Shaping a nanobody against a YgiT-type zinc finger protein

A proline, with its rigid and greasy ring, sits on a strand between a leucine-bearing stretch and an acidic helix on a YgiT-type zinc finger protein from Chloroflexota. That protein is our target, and the binder is a 117-residue nanobody. All the structures and binding effects here are computed, and nothing has been measured.

The target sequence, possibly one domain of a larger protein, is: MSMCEYCDTNESQVLKRVTVTRQRHGQWYIFEDVPALVCPHCGHRYFDAEVLEAMESRMRDMPADARAVTAYAISLSEKTA

The starting nanobody is: QVQLAESGGGLVQPGGSLRLSCSASGGFSFVLEVGWYRQAPGKQRELVASIEMDDSGGTNYADSVKGRFTISRDNVEKRVYLEMNNLKPEDTAVYYCNARALFESYWGQGTQVTVSS

A model of the two together, with the target as the first chain:
């Protein structure tokens, strides 16, 4: 049994595929279907070192099959007159 | 490095039952799928049953074992089982556990199952 570093639960972490966003040098990246162990009590996500390295490598050398996506930067700043 | 250990093989009469067990050093953390494979002398290794290690727990079986074999996992004991019922002489083979992670897979050394009159 793995103990969650954040909530100290003894509940077993659950393997899930998650979406991870990263920003490097002003560029955003979205990684889909990333395997992670997720604490069922608090939701904290743990990643294998090889997975983290693979994400870094793909940001350095973008694969040919990468799909461009559109995102909007939306401000929640309050406007005053 | 994940090290796999199989157990539960042996000699059994036709119609008998065996339960194979697979364990992994440090458990099955970051393993996506566990499968049981078998190889009879002179034949290619073939998939017998597999289980997805995520919440779905999806299973798959070779046609030749459907209804007779059941793959399952025990998260507390950190083991994957193959329950084999109604065994037949054609089930005689070395059975291997395979654990597939994202970039690599690991094999156990195998356990012999012999079904003989």
């Amino acid at each position: 049994m793995s103990m969650c570093e954040y909530c100290d639960t003894n509940e077993s972490q659950v393997l899930k595929r998650v979406t991870v966003t990263r920003q490097r040098h002003g560029q955003w990246y979205i990684f889909e279907d990333v395997p992670a162990l997720v604490c069922p009590h608090c939701g904290h996500r743990y990643f294998d070192a090889e997975v983290l390295e693979a994400m870094e490598s793909r940001m350095r050398d973008m694969p040919a099959d990468a799909r461009a996506v559109t995102a909007y930067a939306i401000s929640l700043s309050e406007k005053t007159a | 490095q994940v090290q796999l250990a199989e157990s539960g093989g042996g000699l059994v009469q036709p119609g008998g039952s065996l339960r194979l067990s697979c364990s992994a050093s440090g458990g099955f953390s970051f393993v996506l799928e566990v499968g049981w494979y078998r190889q009879a002398p002179g034949k290619q290794r073939e998939l017998v049953a597999s289980i997805e290690m995520d919440d779905s727990g999806g299973t798959n079986y070779a046609d030749s074992v459907k209804g007779r074999f059941t793959i399952s996992r025990d998260n507390v004991e950190k083991r994957v089982y193959l329950e084999m019922n109604n065994l037949k002489p054609e089930d005689t083979a070395v059975y291997y556990c395979n654990a597939r992670a994202l970039f690599e897979s690991y094999w156990g050394q195998g356990t012999q199952v012999t079904v003989s009159s």

Residues are numbered sequentially along each chain, not by an antibody scheme. In the starting model, the binder's CDR1 loop lays F30 across the target's A36, L37, Y46, F47 and D48, and L32 against the target's R17. From CDR3, L102 rests on that proline, P35, while F103 meets E50 and A54 of the target's helix and E104 lies near E50. Each round edits the best design so far, which we call the reference.

Is the L32I variant predicted to bind the target less well than the reference? Yes, less well. The CDR1 leucine lies against the target's R17, but with isoleucine the complex can't be modelled with confidence. Isoleucine is just as greasy and branches closer to the backbone, so the trouble may be shape. Leucine stays.

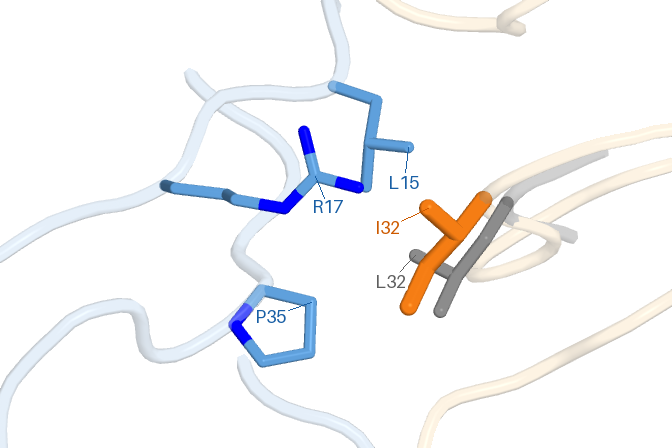
L32I near the target's L15, R17 and P35, with the old side chain in gray, the new one in orange and target residues in blue. Here and below, any dashes link polar atoms that lie close in one sampled model; the text follows the consensus of the predictions, so the two can differ.

Is the A101K variant expected to be a poorer binder than the reference? No, it is a far better one. The alanine in CDR3 has no steady contact, whereas lysine reaches the target's D48 and forms a salt bridge. The binder's L32 also picks up the target's L15. A long, positive side chain plausibly suits this acidic part of the site, and the variant becomes the reference.

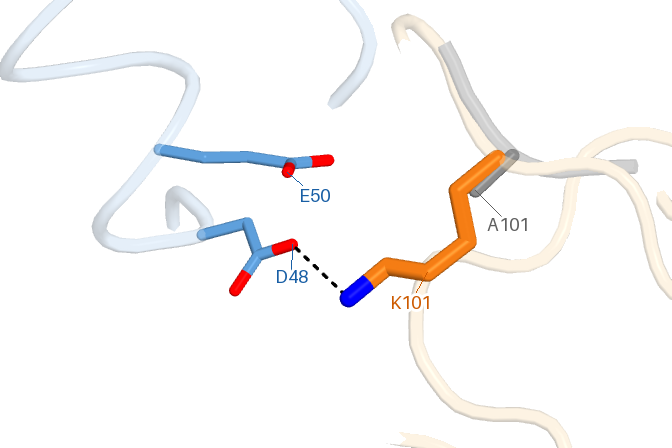
A101K with the target's D48 and E50.

What happens to predicted binding if we go with K101D? It gets weaker. The salt bridge to the target's D48 disappears, and the aspartate sits near the like charge of the target's E50. Other contacts shift: the binder's D55 meets the target's L15 and K16 and F103 reaches its V51, while L32 leaves L15 and E104 moves away from E50. The charge reversal seems to outweigh any gains, so we keep lysine.

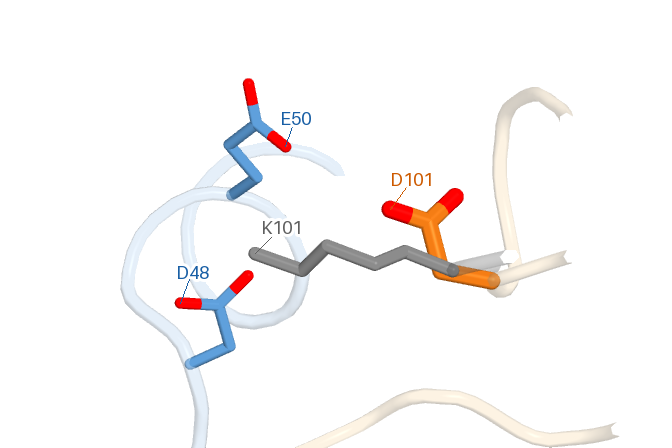
K101D with the target's D48 and E50.

Does the F30N variant bind less well than the reference in the model? Yes, far less well. The CDR1 phenylalanine spreads over the target's A36, L37, Y46, F47 and D48, and with asparagine no reliable arrangement emerges. A small polar amide is probably a poor cover for this largely hydrophobic patch. F30 stays.

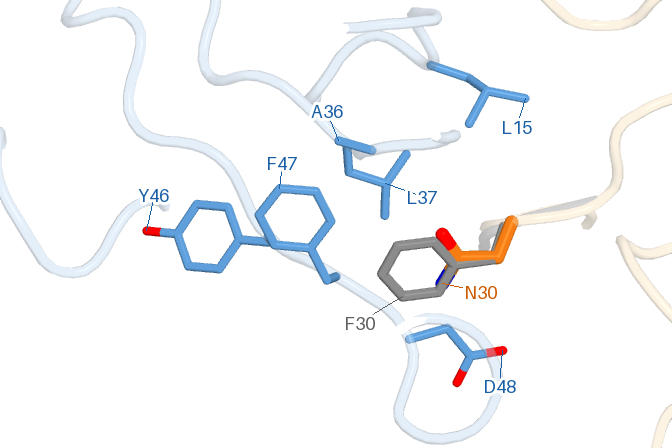
F30N with the target's L15, A36, L37, Y46, F47 and D48.

Is the variant with S29G, F30H and M53E a poorer predicted binder than the reference? Yes, a far poorer one. Beforehand, S29 in CDR1 grazes the target's M1 and L37, M53 in CDR2 brushes its L15, and F30 covers its patch. Afterwards the binder has no trustworthy placement. Losing the phenylalanine is a natural suspect, but the edits come together and the blame can't be assigned. None is kept.

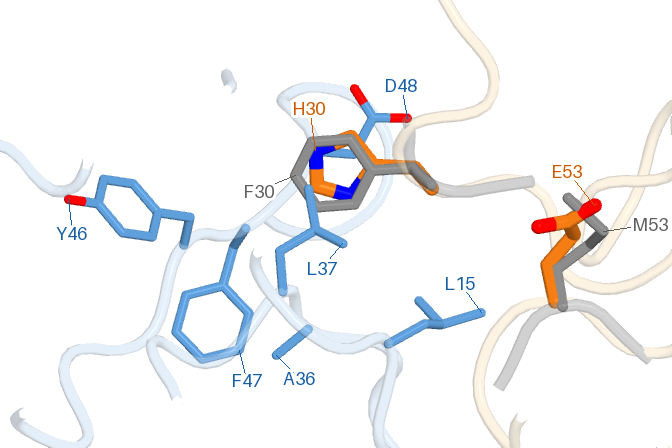
F30H and M53E, laid onto the earlier design's pose, with the target's L15, A36, L37, Y46, F47 and D48.

What does the model say happens to binding with L102I? Nothing really; it's roughly unchanged. Leucine and isoleucine both rest on the target's P35, which suggests that this CDR3 position tolerates different hydrophobic shapes. The reference keeps leucine.

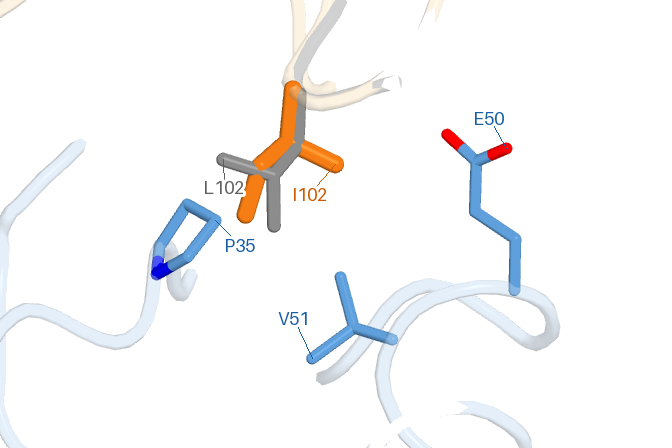
L102I with the target's P35, E50 and V51.

Is the F103I variant expected to bind less well than the reference? Yes, less well. The CDR3 ring lies against the target's E50 and A54, and isoleucine trades those contacts for a backbone hydrogen bond to E50. The binder's L102 slides off the target's P35 toward V51 and E50, making its own backbone hydrogen bond to the latter, and F30 loses the target's A36. The cost may come from leaving the proline and part of the helix uncovered. The edit is dropped.

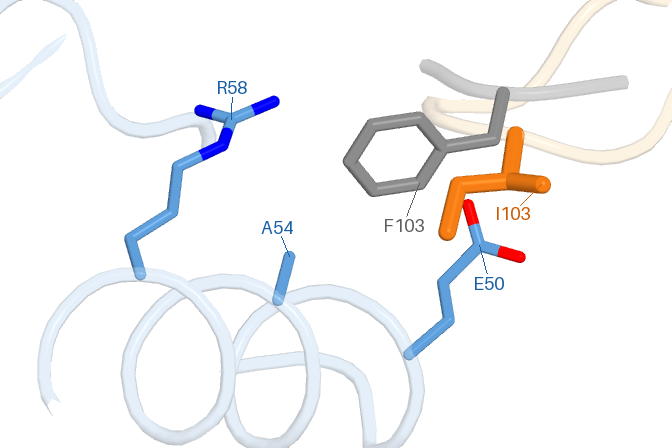
F103I with the target's E50, A54 and R58.

Is the K101H variant a poorer binder than the reference, as computed? Yes, far poorer. Where lysine pairs with the target's D48, histidine leaves the docking uncertain. It is shorter and mostly uncharged at neutral pH, so it likely can't stand in for that salt bridge. K101 remains.

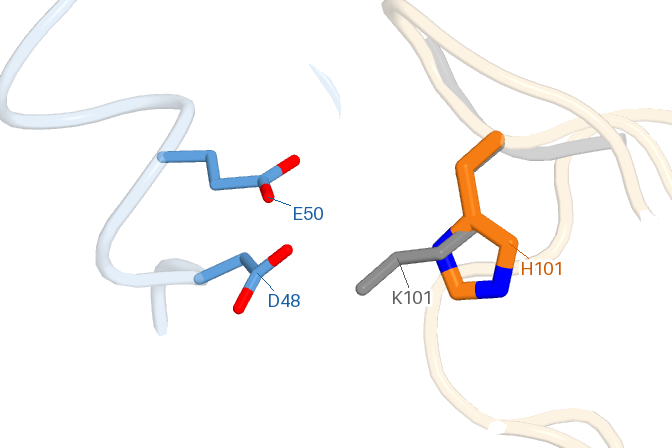
K101H with the target's D48 and E50.

What happens to modelled binding if we go with L102M? It stays about the same. Methionine takes over leucine's contact with the target's P35, and the binder's F103 gains a contact with the target's V51. Another greasy chain apparently serves equally well here, and the reference is unchanged.

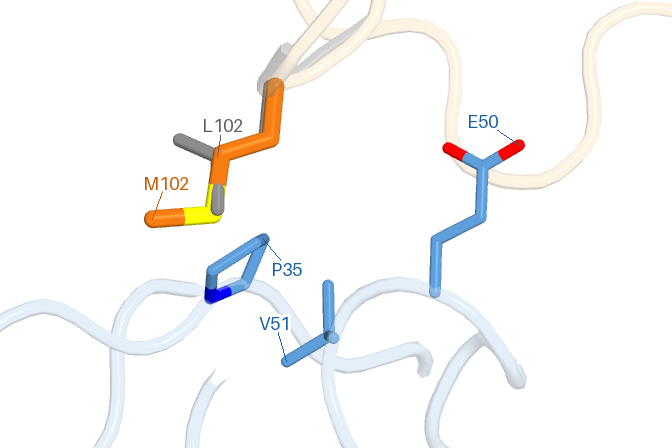
L102M with the target's P35, E50 and V51.

Is the L32A variant predicted to bind less well than the reference? Yes, far less well. In the current reference, the leucine touches the target's L15 and P35, and with alanine the model finds no convincing fit. A methyl group is probably too short to reach them. Taken with the isoleucine result, this suggests that both length and shape matter, and L32 stays.

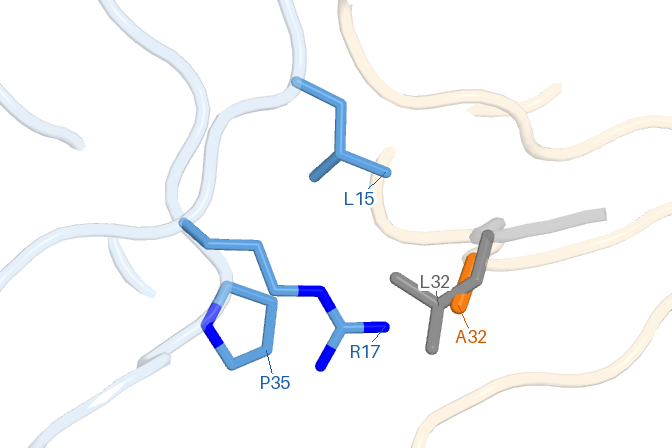
L32A with the target's L15, R17 and P35.

Is the D54Y variant expected to be a poorer binder than the reference? No, it is a better binder. The CDR2 aspartate touches only the target's L15, while tyrosine extends along L15, K16 and R17. Next door, the binder's D55 gains a backbone-to-backbone hydrogen bond with L15. A broad ring likely suits this strand because lysine and arginine, like leucine, offer hydrocarbon to lie against. This variant becomes the reference.

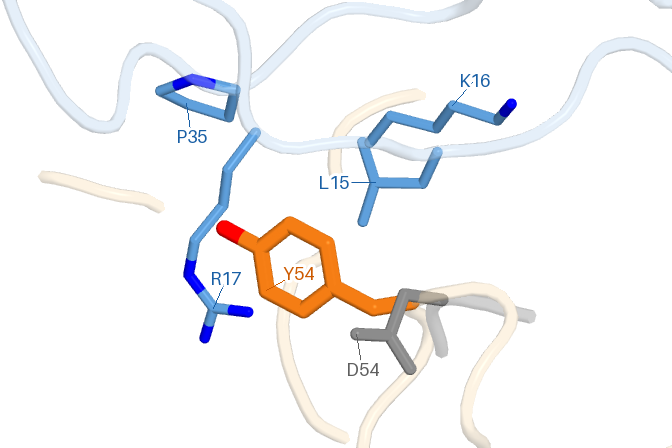
D54Y with the target's L15, K16, R17 and P35.

What happens to predicted binding if we combine L102F, F103A and E104S in CDR3? It improves. F102 keeps leucine's contact with the target's P35 and adds its V51 and A54. A103 gives up the old ring's contact with A54 but still touches the target's E50 and makes a backbone hydrogen bond to it. S104 replaces a like-charge encounter with E50 by a hydrogen bond.

In effect, the ring moves over by one position and covers both proline and helix, which may be why losing F103 is tolerated here and was not with F103I. No edit is tested alone, so the credit is shared, and all three enter the reference.

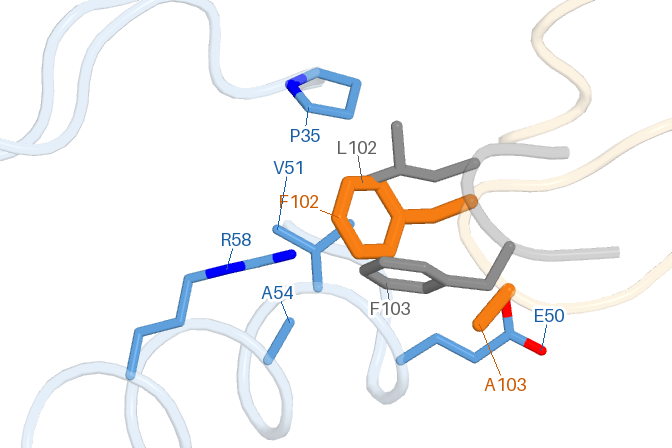
L102F and F103A with the target's P35, E50, V51, A54 and R58.

Does the variant with G26M, S29L and M53I bind less well than the reference in the model? Yes, far less well. In CDR1, M26 grazes the target's M1 where glycine had no steady contact, and L29 brushes its L37 just as serine did. In CDR2, I53 sits more firmly on the target's L15 than methionine did. However, the binder's D55 loses both its contact with the target's V14 and its backbone hydrogen bond to L15. That disturbance could explain the drop, though we can't tell which edit causes it. All three are discarded.

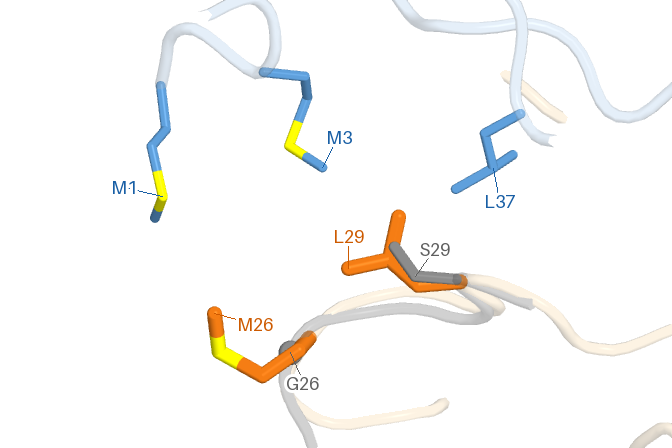
S29L and G26M with the target's M1, M3 and L37.

Is the F30K variant a poorer predicted binder than the reference? Yes, a far poorer one. The phenylalanine now covers the target's L37, Y46, F47 and D48, and with lysine the complex no longer settles into a dependable arrangement. Despite the acid nearby, a thin, charged chain seems no substitute for the ring. F30 stays.

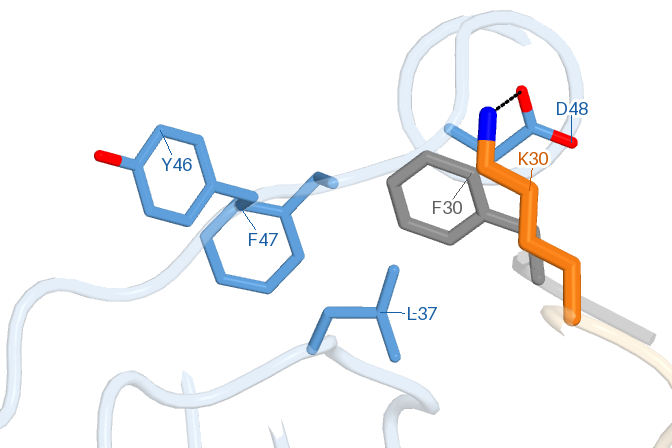
F30K with the target's L37, Y46, F47 and D48.

What is expected to happen to binding with Y54F? Very little. Both rings lie along the target's L15, K16 and R17 and touch its P35. This suggests that the ring does the work in CDR2 and the hydroxyl is dispensable. The reference keeps tyrosine.

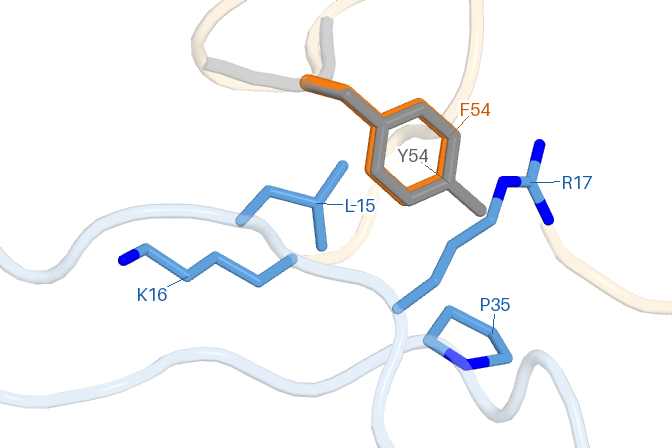
Y54F with the target's L15, K16, R17 and P35.

Is the G26D variant predicted to bind less well than the reference? No, about as well. Neither glycine nor aspartate makes a steady target contact from this CDR1 position, so the new charge presumably has little to act on. Glycine stays.

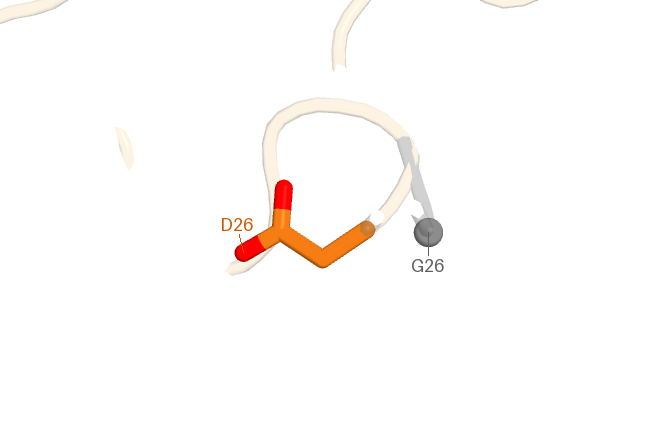
G26D, with no target residue close enough to be drawn.

Is the F30R variant a poorer binder than the reference, as modelled? Yes, far poorer. Arginine still touches the target's L37 and D48 and even forms a salt bridge with D48, but it loses the target's Y46 and F47. A charge pair apparently can't repay the loss of those aromatic contacts, especially when the binder's K101 already partners D48 in the reference. F30 is retained.

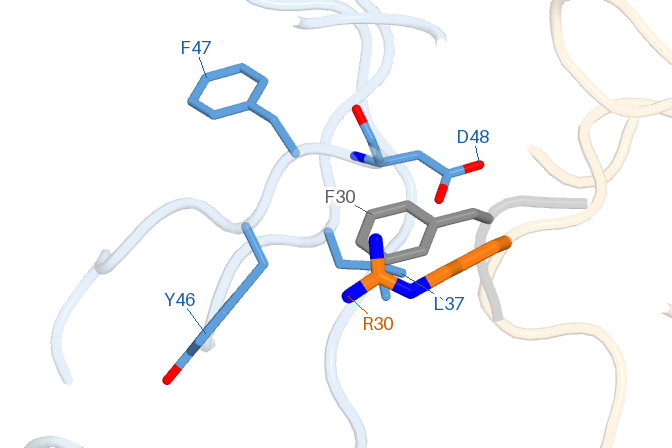
F30R with the target's L37, Y46, F47 and D48.

The best design overall carries D54Y, A101K, L102F, F103A and E104S. It is predicted to bind far better than the starting nanobody, although its modelled interface is only moderately confident.

Its sequence is: QVQLAESGGGLVQPGGSLRLSCSASGGFSFVLEVGWYRQAPGKQRELVASIEMYDSGGTNYADSVKGRFTISRDNVEKRVYLEMNNLKPEDTAVYYCNARKFASSYWGQGTQVTVSS

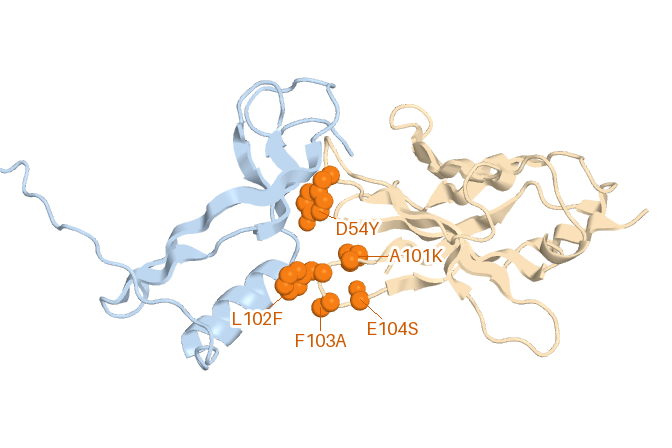
The whole final complex, with the target in pale blue, the binder in pale orange and the side chains that differ from the start as orange spheres.

So what does this target want? The predictions favor hydrophobic cover for its strands and aromatic patch. That means phenylalanine at binder position 30 over the target's L37, Y46 and F47, leucine at 32 against its L15 and P35, and tyrosine or phenylalanine at 54 along its L15, K16 and R17. Beside that ring, the binder's D55 holds a backbone hydrogen bond to L15 that looks worth preserving.

At the target's acidic edge, the predictions favor lysine at binder position 101 to pair with D48, followed by a hydrophobic residue at 102 on P35. The best version tried has phenylalanine there, reaching the helix too, together with alanine at 103 and serine at 104 hydrogen bonding to the target's E50. The predictions argue against polar or charged replacements at binder position 30, a shorter or beta-branched side chain at 32, aspartate or histidine at 101, and changes that pull CDR2 or CDR3 off the target's L15 and P35.